Student: The target is a DUF2267 domain-containing protein from Aureimonas, or possibly one domain of it.

Its sequence is: MSDLYDRLSASASLTPETAREAVGNILAFLRSQSDDPAVETMIAETPGADEAIGAAGDTEFGGGIMALGAKLMGLGLDMGQIRTVGEELVAFSKAHTDEATVSRAIASVPALAPFI

The starting minibinder is: SAEIDRLLDRVRERIRKVADSQPAIAKFARADVDYTIELVEEREEPDPERDRALRILLRTAIRELDEAA

Here is the predicted structure of the unmutated complex.
Amino acid sequence: MSDLYDRLSASASLTPETAREAVGNILAFLRSQSDDPAVETMIAETPGADEAIGAAGDTEFGGGIMALGAKLMGLGLDMGQIRTVGEELVAFSKAHTDEATVSRAIASVPALAPFI
Amino acid sequence: SAEIDRLLDRVRERIRKVADSQPAIAKFARADVDYTIELVEEREEPDPERDRALRILLRTAIRELDEAA
Repeated sequence: MSDLYDRLSASASLTPETAREAVGNILAFLRSQSDDPAVETMIAETPGADEAIGAAGDTEFGGGIMALGAKLMGLGLDMGQIRTVGEELVAFSKAHTDEATVSRAIASVPALAPFI
Repeated sequence: SAEIDRLLDRVRERIRKVADSQPAIAKFARADVDYTIELVEEREEPDPERDRALRILLRTAIRELDEAA
């Protein structure tokens, strides 16, 4: 997982700690919004994903993509940084699981499509 | 892109309705609108997949902002 955060530091100008919080919130959101087993497979097979979720707090966002976006901006990310985190997380997860599983997991929450 | 313009106006209206009670959500929704406008203005030619994604984003925002109001 440190390779992902190092890449995010370079590509999105985030500290590793902020990158981890952003990743954790995105994954927790995905888990909270989807009943598709592909989401759990993605989390289980992506190195460090469970740790990131735990560090972000096992939170119910209470409301959709707007609540996630508000949380990420509260961490200091702008819209470009949010998109970069999403793209890099997806690429990292595909490398450690498989493209079909990650694509299915993302597709199970259609609201994420514009951000990834 | 007349539909995207109409959806943007509806999102702006909804943002005004929640701005006092849920300022963090209103802040993100405003940034989301601004980002959408930049993507539309950057492009001189239509991209159907991007247009579809923008419509999904805007319709989702309208729905979620209505539920938050």

What is the site like?

Tutor: It is mostly helical and nonpolar, including the target's Ile65, Met66, Met73, Met79, Pro114 and Phe115, with Gly63 and Gly64 in a loop. All structures and binding outcomes here are computed, not measured.

Student: The first round changes the binder's alanine 68 to leucine, in helix 3. What happens?

Tutor: It is predicted to improve binding and becomes the running best. Alanine has no steady contact, whereas the longer leucine reaches the target's Gly63. The binder's Ile25 also gains contact with target Ala67.

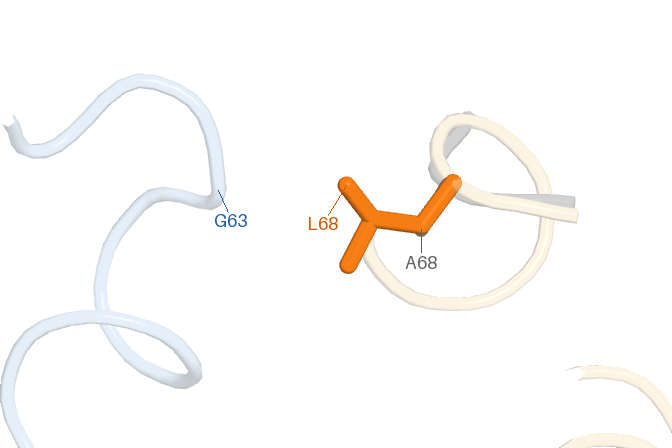
Alanine 68 to leucine beside target Gly63, with the old side chain gray, the new one orange and the target blue. Dashes in these pictures mark polar contacts in a single prediction; some don't hold up in repeat predictions, and the text doesn't count them.

Student: What about glutamate 64 to aspartate, in the same helix?

Tutor: That is predicted to impair binding, so glutamate stays. The binder's Glu64 lies against target Gly64, Ile65 and Met66, and hydrogen-bonds to the backbone of Ile65 and Met66. Aspartate, a carbon shorter, seems to fall short here: it only touches Met66, and the binder's Ala61 loses contact with that residue.

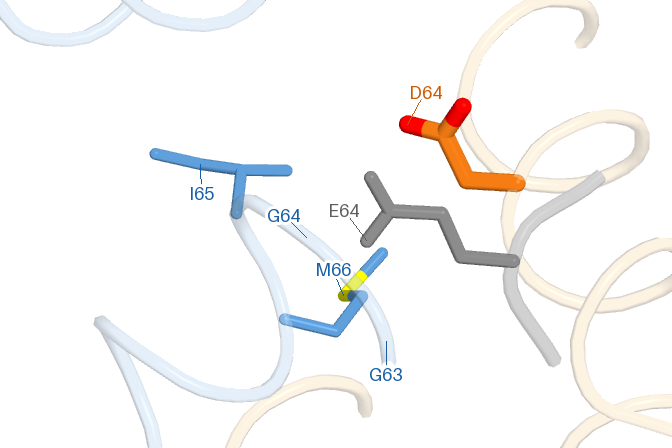
Glutamate 64 to aspartate, with target Gly63 through Met66.

Student: And glutamate 64 to lysine?

Tutor: Lysine is predicted to impair binding severely. No reliable pose emerges, so I can only infer that a positive amine cannot replace a carboxylate accepting hydrogen bonds from the backbone.

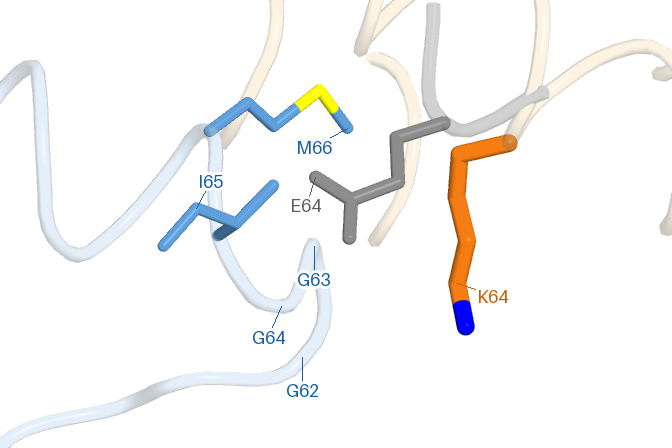
Glutamate 64 to lysine, with target Gly62 through Met66.

Student: How does glutamate 64 to tryptophan fare?

Tutor: It too is predicted to impair binding greatly, and the binder's placement is uncertain. The bulky ring probably suits these backbone groups poorly.

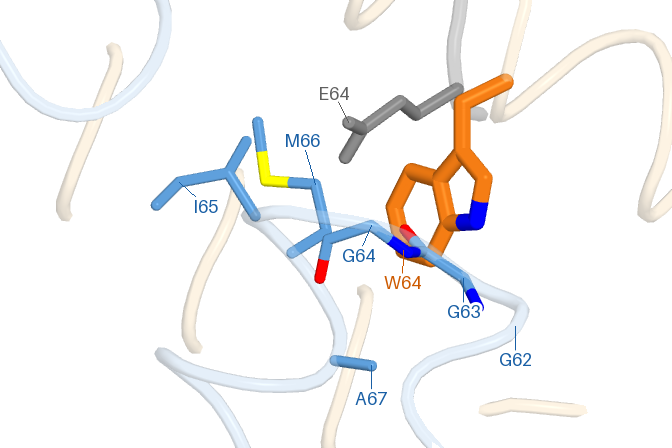
Glutamate 64 to tryptophan, with target Gly62 through Ala67.

Student: And glutamate 64 to tyrosine?

Tutor: Again the substitution is predicted to impair binding sharply, with no dependable pose. A hydroxyl on a rigid ring is apparently no replacement for a carboxylate. The running best keeps Glu64.

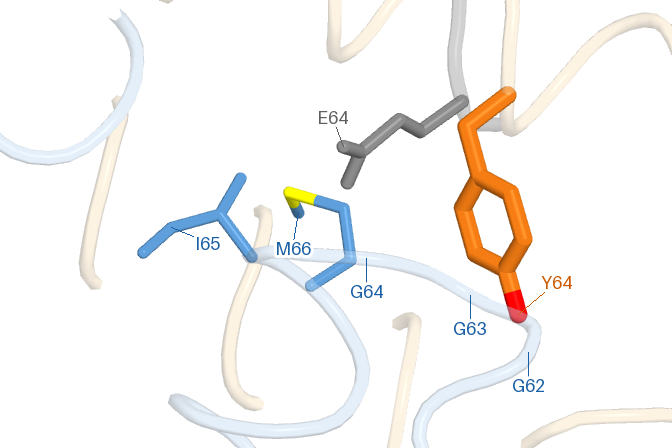
Glutamate 64 to tyrosine, with target Gly62 through Met66.

Student: What does alanine 53 to lysine do, earlier in helix 3?

Tutor: This one is predicted to improve binding and is carried forward. Alanine touches the target's Pro114, while lysine also reaches Ala113, plausibly because its long hydrocarbon stem covers more surface.

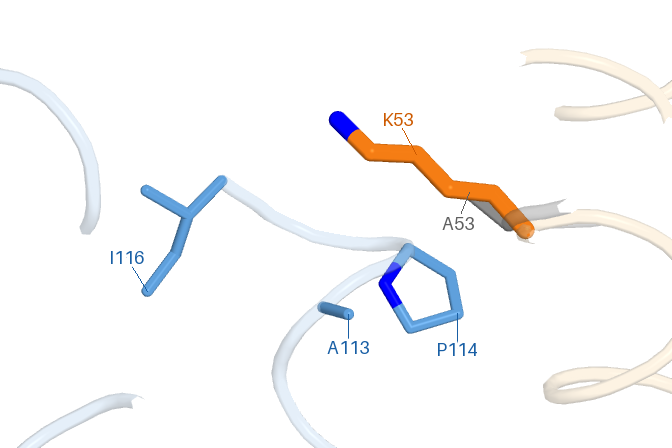
Alanine 53 to lysine, with target Ala113, Pro114 and Ile116.

Student: The next round combines alanine 24 to tryptophan, alanine 31 to tryptophan and aspartate 32 to leucine, all in helix 2. What follows?

Tutor: Together they are predicted to impair binding and are dropped. Position 24 goes from grazing the target's Ala70 to meeting Met73 and Gly74. Position 31 trades target Met79 for Asp78, and position 32 keeps Met79 but loses Phe115. The binder's Ile56 also leaves target Pro114. New contacts, including a hydrogen bond from binder Tyr35 to target Arg83, apparently do not compensate, though no single substitution can be blamed.

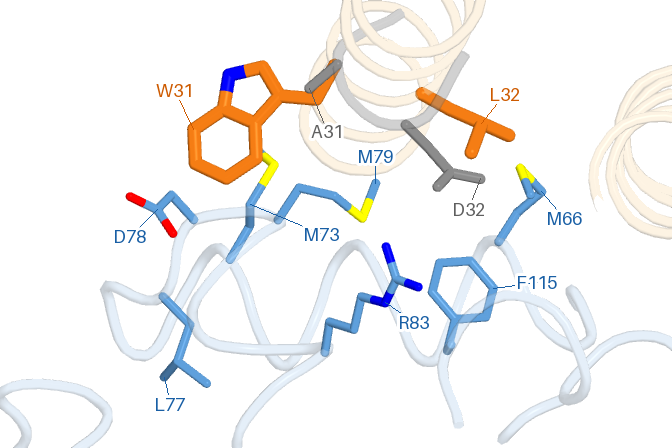
Alanine 31 to tryptophan and aspartate 32 to leucine, with target Met73, Asp78, Met79 and Phe115.

Student: What about isoleucine 56 to valine with alanine 61 to glycine, in helix 3?

Tutor: The pair is predicted to impair binding, so neither stays. Valine still meets the target's Pro114, but glycine only skims Met66, where alanine rests against it. The binder's Lys53 also loses target Ala113. Less nonpolar surface or a floppier helix could be responsible.

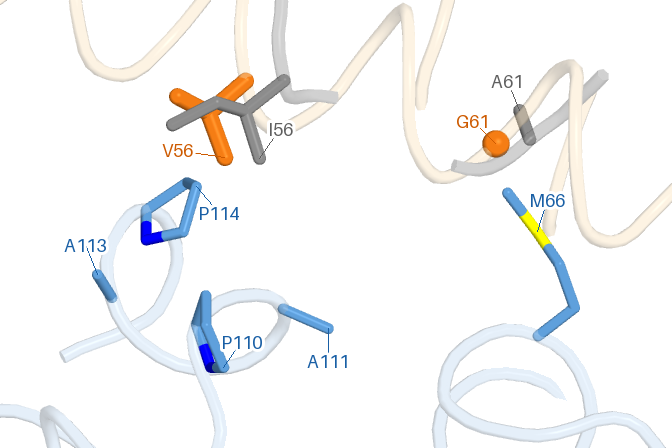
Isoleucine 56 to valine and alanine 61 to glycine, with target Met66, Ala113 and Pro114.

Student: What does glutamate 64 to aspartate do now that the binder has Lys53?

Tutor: Here it is predicted to impair binding severely and is set aside. The backbone hydrogen bonds vanish, and aspartate touches only the target's Gly63. Binder Phe28 also loses target Phe115, and binder Lys53 loses target Ala113.

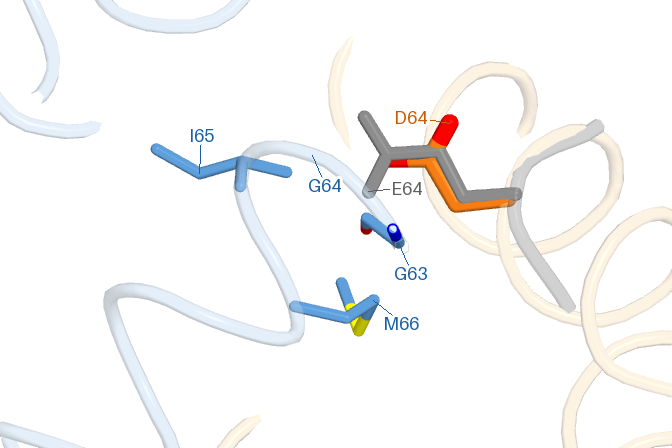
Glutamate 64 to aspartate, with target Gly63 through Met66.

Student: Suppose a round changes phenylalanine 28 to methionine, tyrosine 35 to arginine and glutamate 64 to leucine?

Tutor: The combination is predicted to impair binding and is not kept. The binder sits differently. Its residue 28 leaves the target's methionines for a patch including Phe29, Gln33 and Ile65. Its Arg35 hydrogen-bonds to the backbone of target Phe61 and Gly63, and its Leu64 moves to target Met73, Met79 and Phe115. The individual effects cannot be separated.

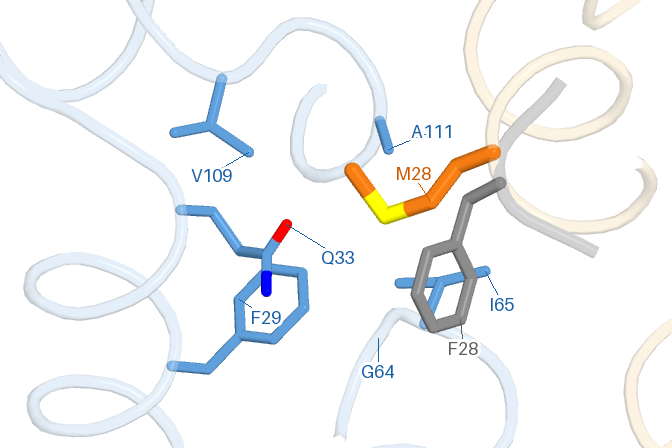
Phenylalanine 28 to methionine, with the old binder laid onto the new pose near target Phe29, Gln33 and Ile65.

Student: And phenylalanine 28 to leucine alone, in helix 2?

Tutor: It is predicted to impair binding greatly, leaving no trustworthy pose. Phenylalanine, which stays, spans the target's Met66, Gly69, Ala70, Met73, Met79 and Phe115. Leucine is also nonpolar, so the ring's size and flat shape probably matter.

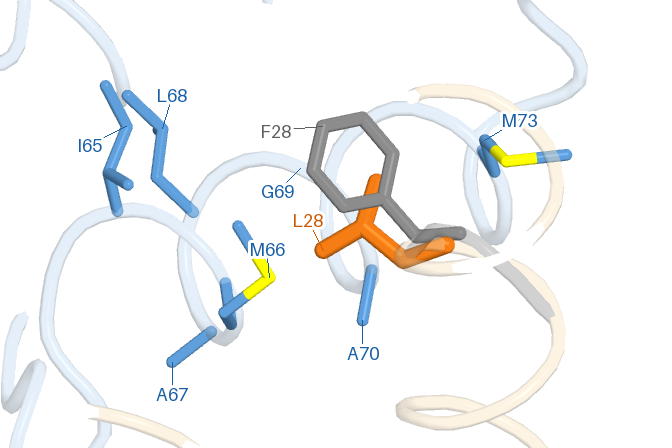
Phenylalanine 28 to leucine, with the variant laid onto the earlier pose near target Met66, Gly69, Ala70 and Met73.

Student: How about alanine 31 to tyrosine, a turn along?

Tutor: Tyrosine is predicted to impair binding, so alanine remains. Like tryptophan there, it keeps the target's Met73 but exchanges Met79 for Asp78, while binder Tyr35 gains a hydrogen bond to target Arg83. A small side chain seems to fit these methionines better.

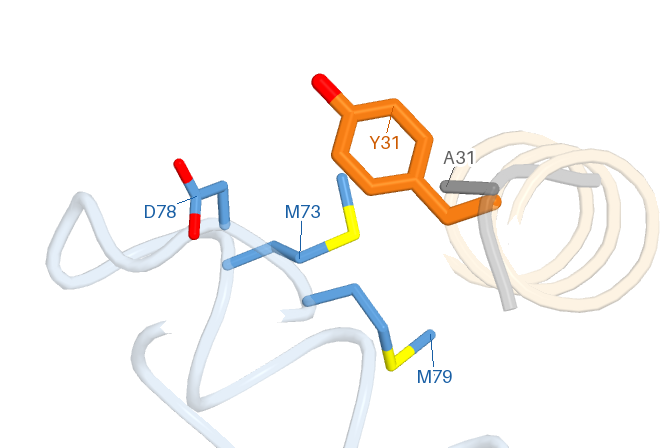
Alanine 31 to tyrosine, with target Met73, Asp78 and Met79.

Student: What comes of tyrosine 35 to tryptophan, further along helix 2?

Tutor: It is predicted to improve binding and joins the running best. Tryptophan keeps the target's Met79 and Arg83 but loses Gly80, and binder Phe28 loses target Ala70. The contacts do not explain the gain, although a broader ring might cover those side chains better.

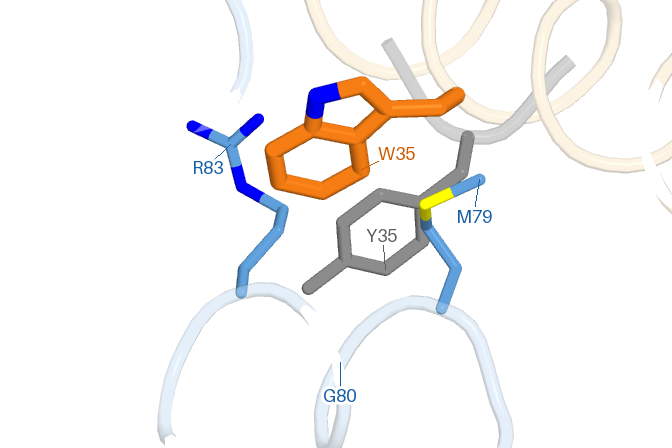
Tyrosine 35 to tryptophan, with target Met79, Gly80 and Arg83.

Student: Next come phenylalanine 28 to serine, aspartate 32 to leucine and alanine 61 to phenylalanine. What is the result?

Tutor: This set is predicted to impair binding severely and is discarded. Serine hydrogen-bonds to the backbone of target Met66 and Ala70 but gives up Met73, Met79 and Phe115. Leucine settles against target Met66, Met79 and Phe115, which aspartate only grazes, and position 61 shifts from target Met66 to Ile65. Binder Glu64 also loses its hydrogen bond to target Met66. Losing the ring at 28 is a plausible cause, but this round does not isolate it.

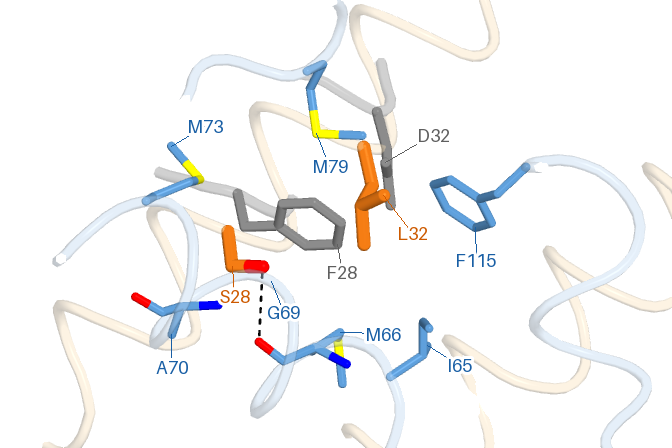
Phenylalanine 28 to serine and aspartate 32 to leucine, with target Met66, Ala70, Met79 and Phe115.

Student: What about aspartate 32 to leucine, aspartate 51 to asparagine and glutamate 64 to aspartate?

Tutor: Together they are predicted to improve binding, and all are carried forward. Position 32 still only brushes the target, and position 51, in helix 3, still has no steady contact. The binder's Asp64 touches target Gly63, Gly64 and Met66, keeping the backbone hydrogen bond to Ile65 but not to Met66. Binder Trp35 and Leu54 gain target Pro114, while other contacts go, including Trp35's with target Arg83. Aspartate 64 alone is unfavorable in earlier rounds, so its effect seems to depend on its surroundings, and no single substitution earns the credit.

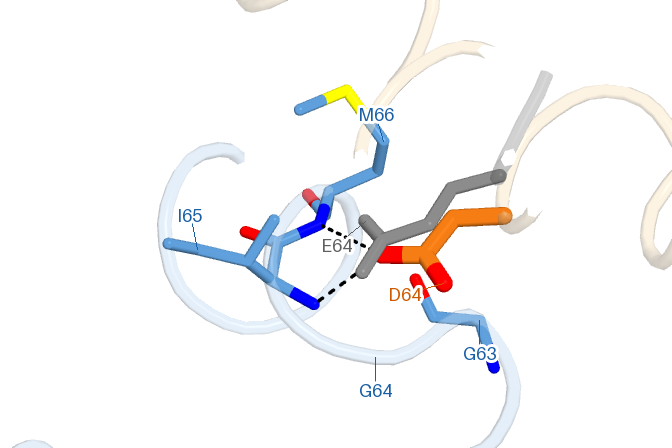
Glutamate 64 to aspartate, with target Gly63 through Met66.

Student: And arginine 10 to glutamine, in helix 1?

Tutor: Binding is predicted to stay about the same, and the running best keeps arginine. Neither side chain makes lasting contact with the target.

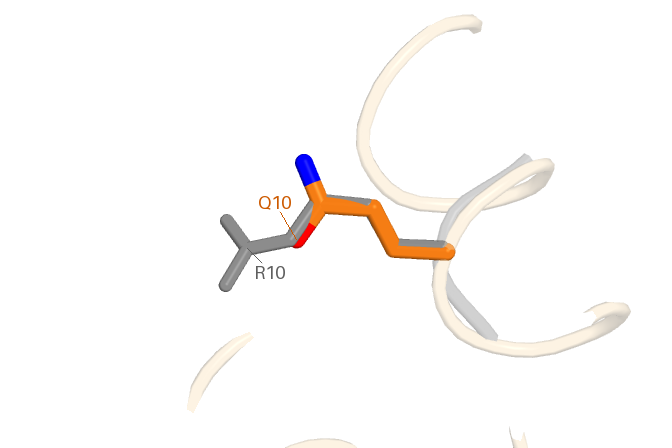
Arginine 10 to glutamine, with no target residue close enough to draw.

Student: What happens with alanine 29 to glycine in helix 2 and threonine 60 to phenylalanine in helix 3?

Tutor: The pair is predicted to improve binding and is kept. Position 29 still just grazes the target's Met66, position 60 still meets Ala111, and binder Trp35 regains target Arg83. Phenylalanine may cover the nonpolar Ala111 better, but neither substitution appears alone.

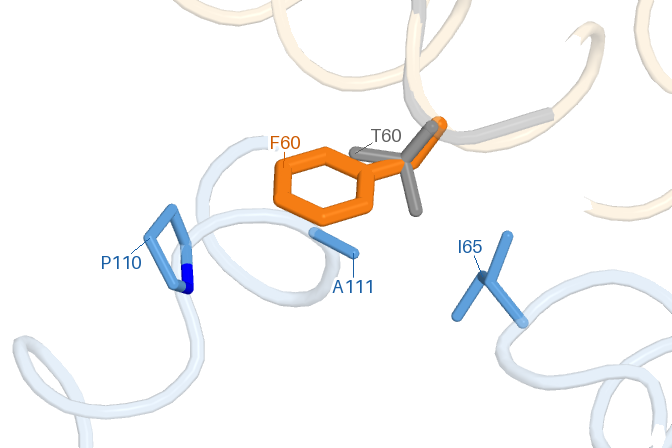
Threonine 60 to phenylalanine, with target Ile65, Pro110 and Ala111.

Student: Which design is best overall?

Tutor: This running best, which has a confidently modelled interface and is predicted to bind far better than the start. It carries Gly29, Leu32, Trp35, Asn51, Lys53, Phe60, Asp64 and Leu68.

Its sequence is: SAEIDRLLDRVRERIRKVADSQPAIAKFGRALVDWTIELVEEREEPDPERNRKLRILLRFAIRDLDELA

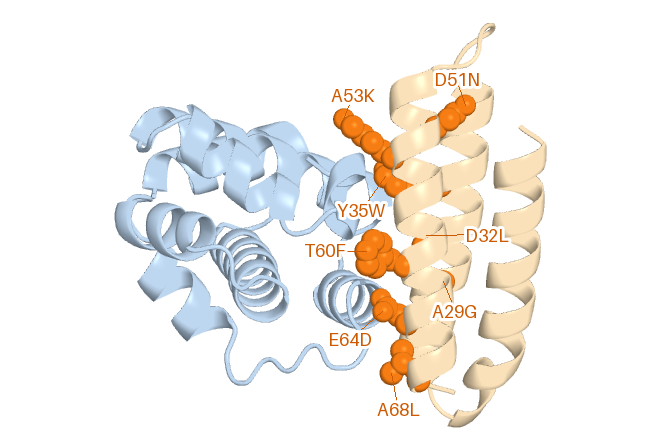
The final complex, with the target pale blue, the binder pale orange and side chains that differ from the start as orange spheres.

Student: So what does this target want from a binder?

Tutor: The predictions favor a largely nonpolar face built from helices 2 and 3. On helix 2, that means phenylalanine at 28 among the target's methionines, a small alanine at 31, and tryptophan at 35 against target Met79 and Arg83. On helix 3, they favor lysine at 53 by target Ala113 and Pro114, and leucine at 68 by target Gly63. The binder's Leu57, Phe60 and Ala61 add nonpolar contact, though their separate contributions are unknown.

At binder position 64, they favor a carboxylate that hydrogen-bonds to the backbone around target Ile65. Glutamate does so in several backgrounds, and aspartate only in one combination. They disfavor lysine or large aromatics at 64, a bulky ring at 31, trimming 56 and 61 together, and giving up the aromatic ring at 28.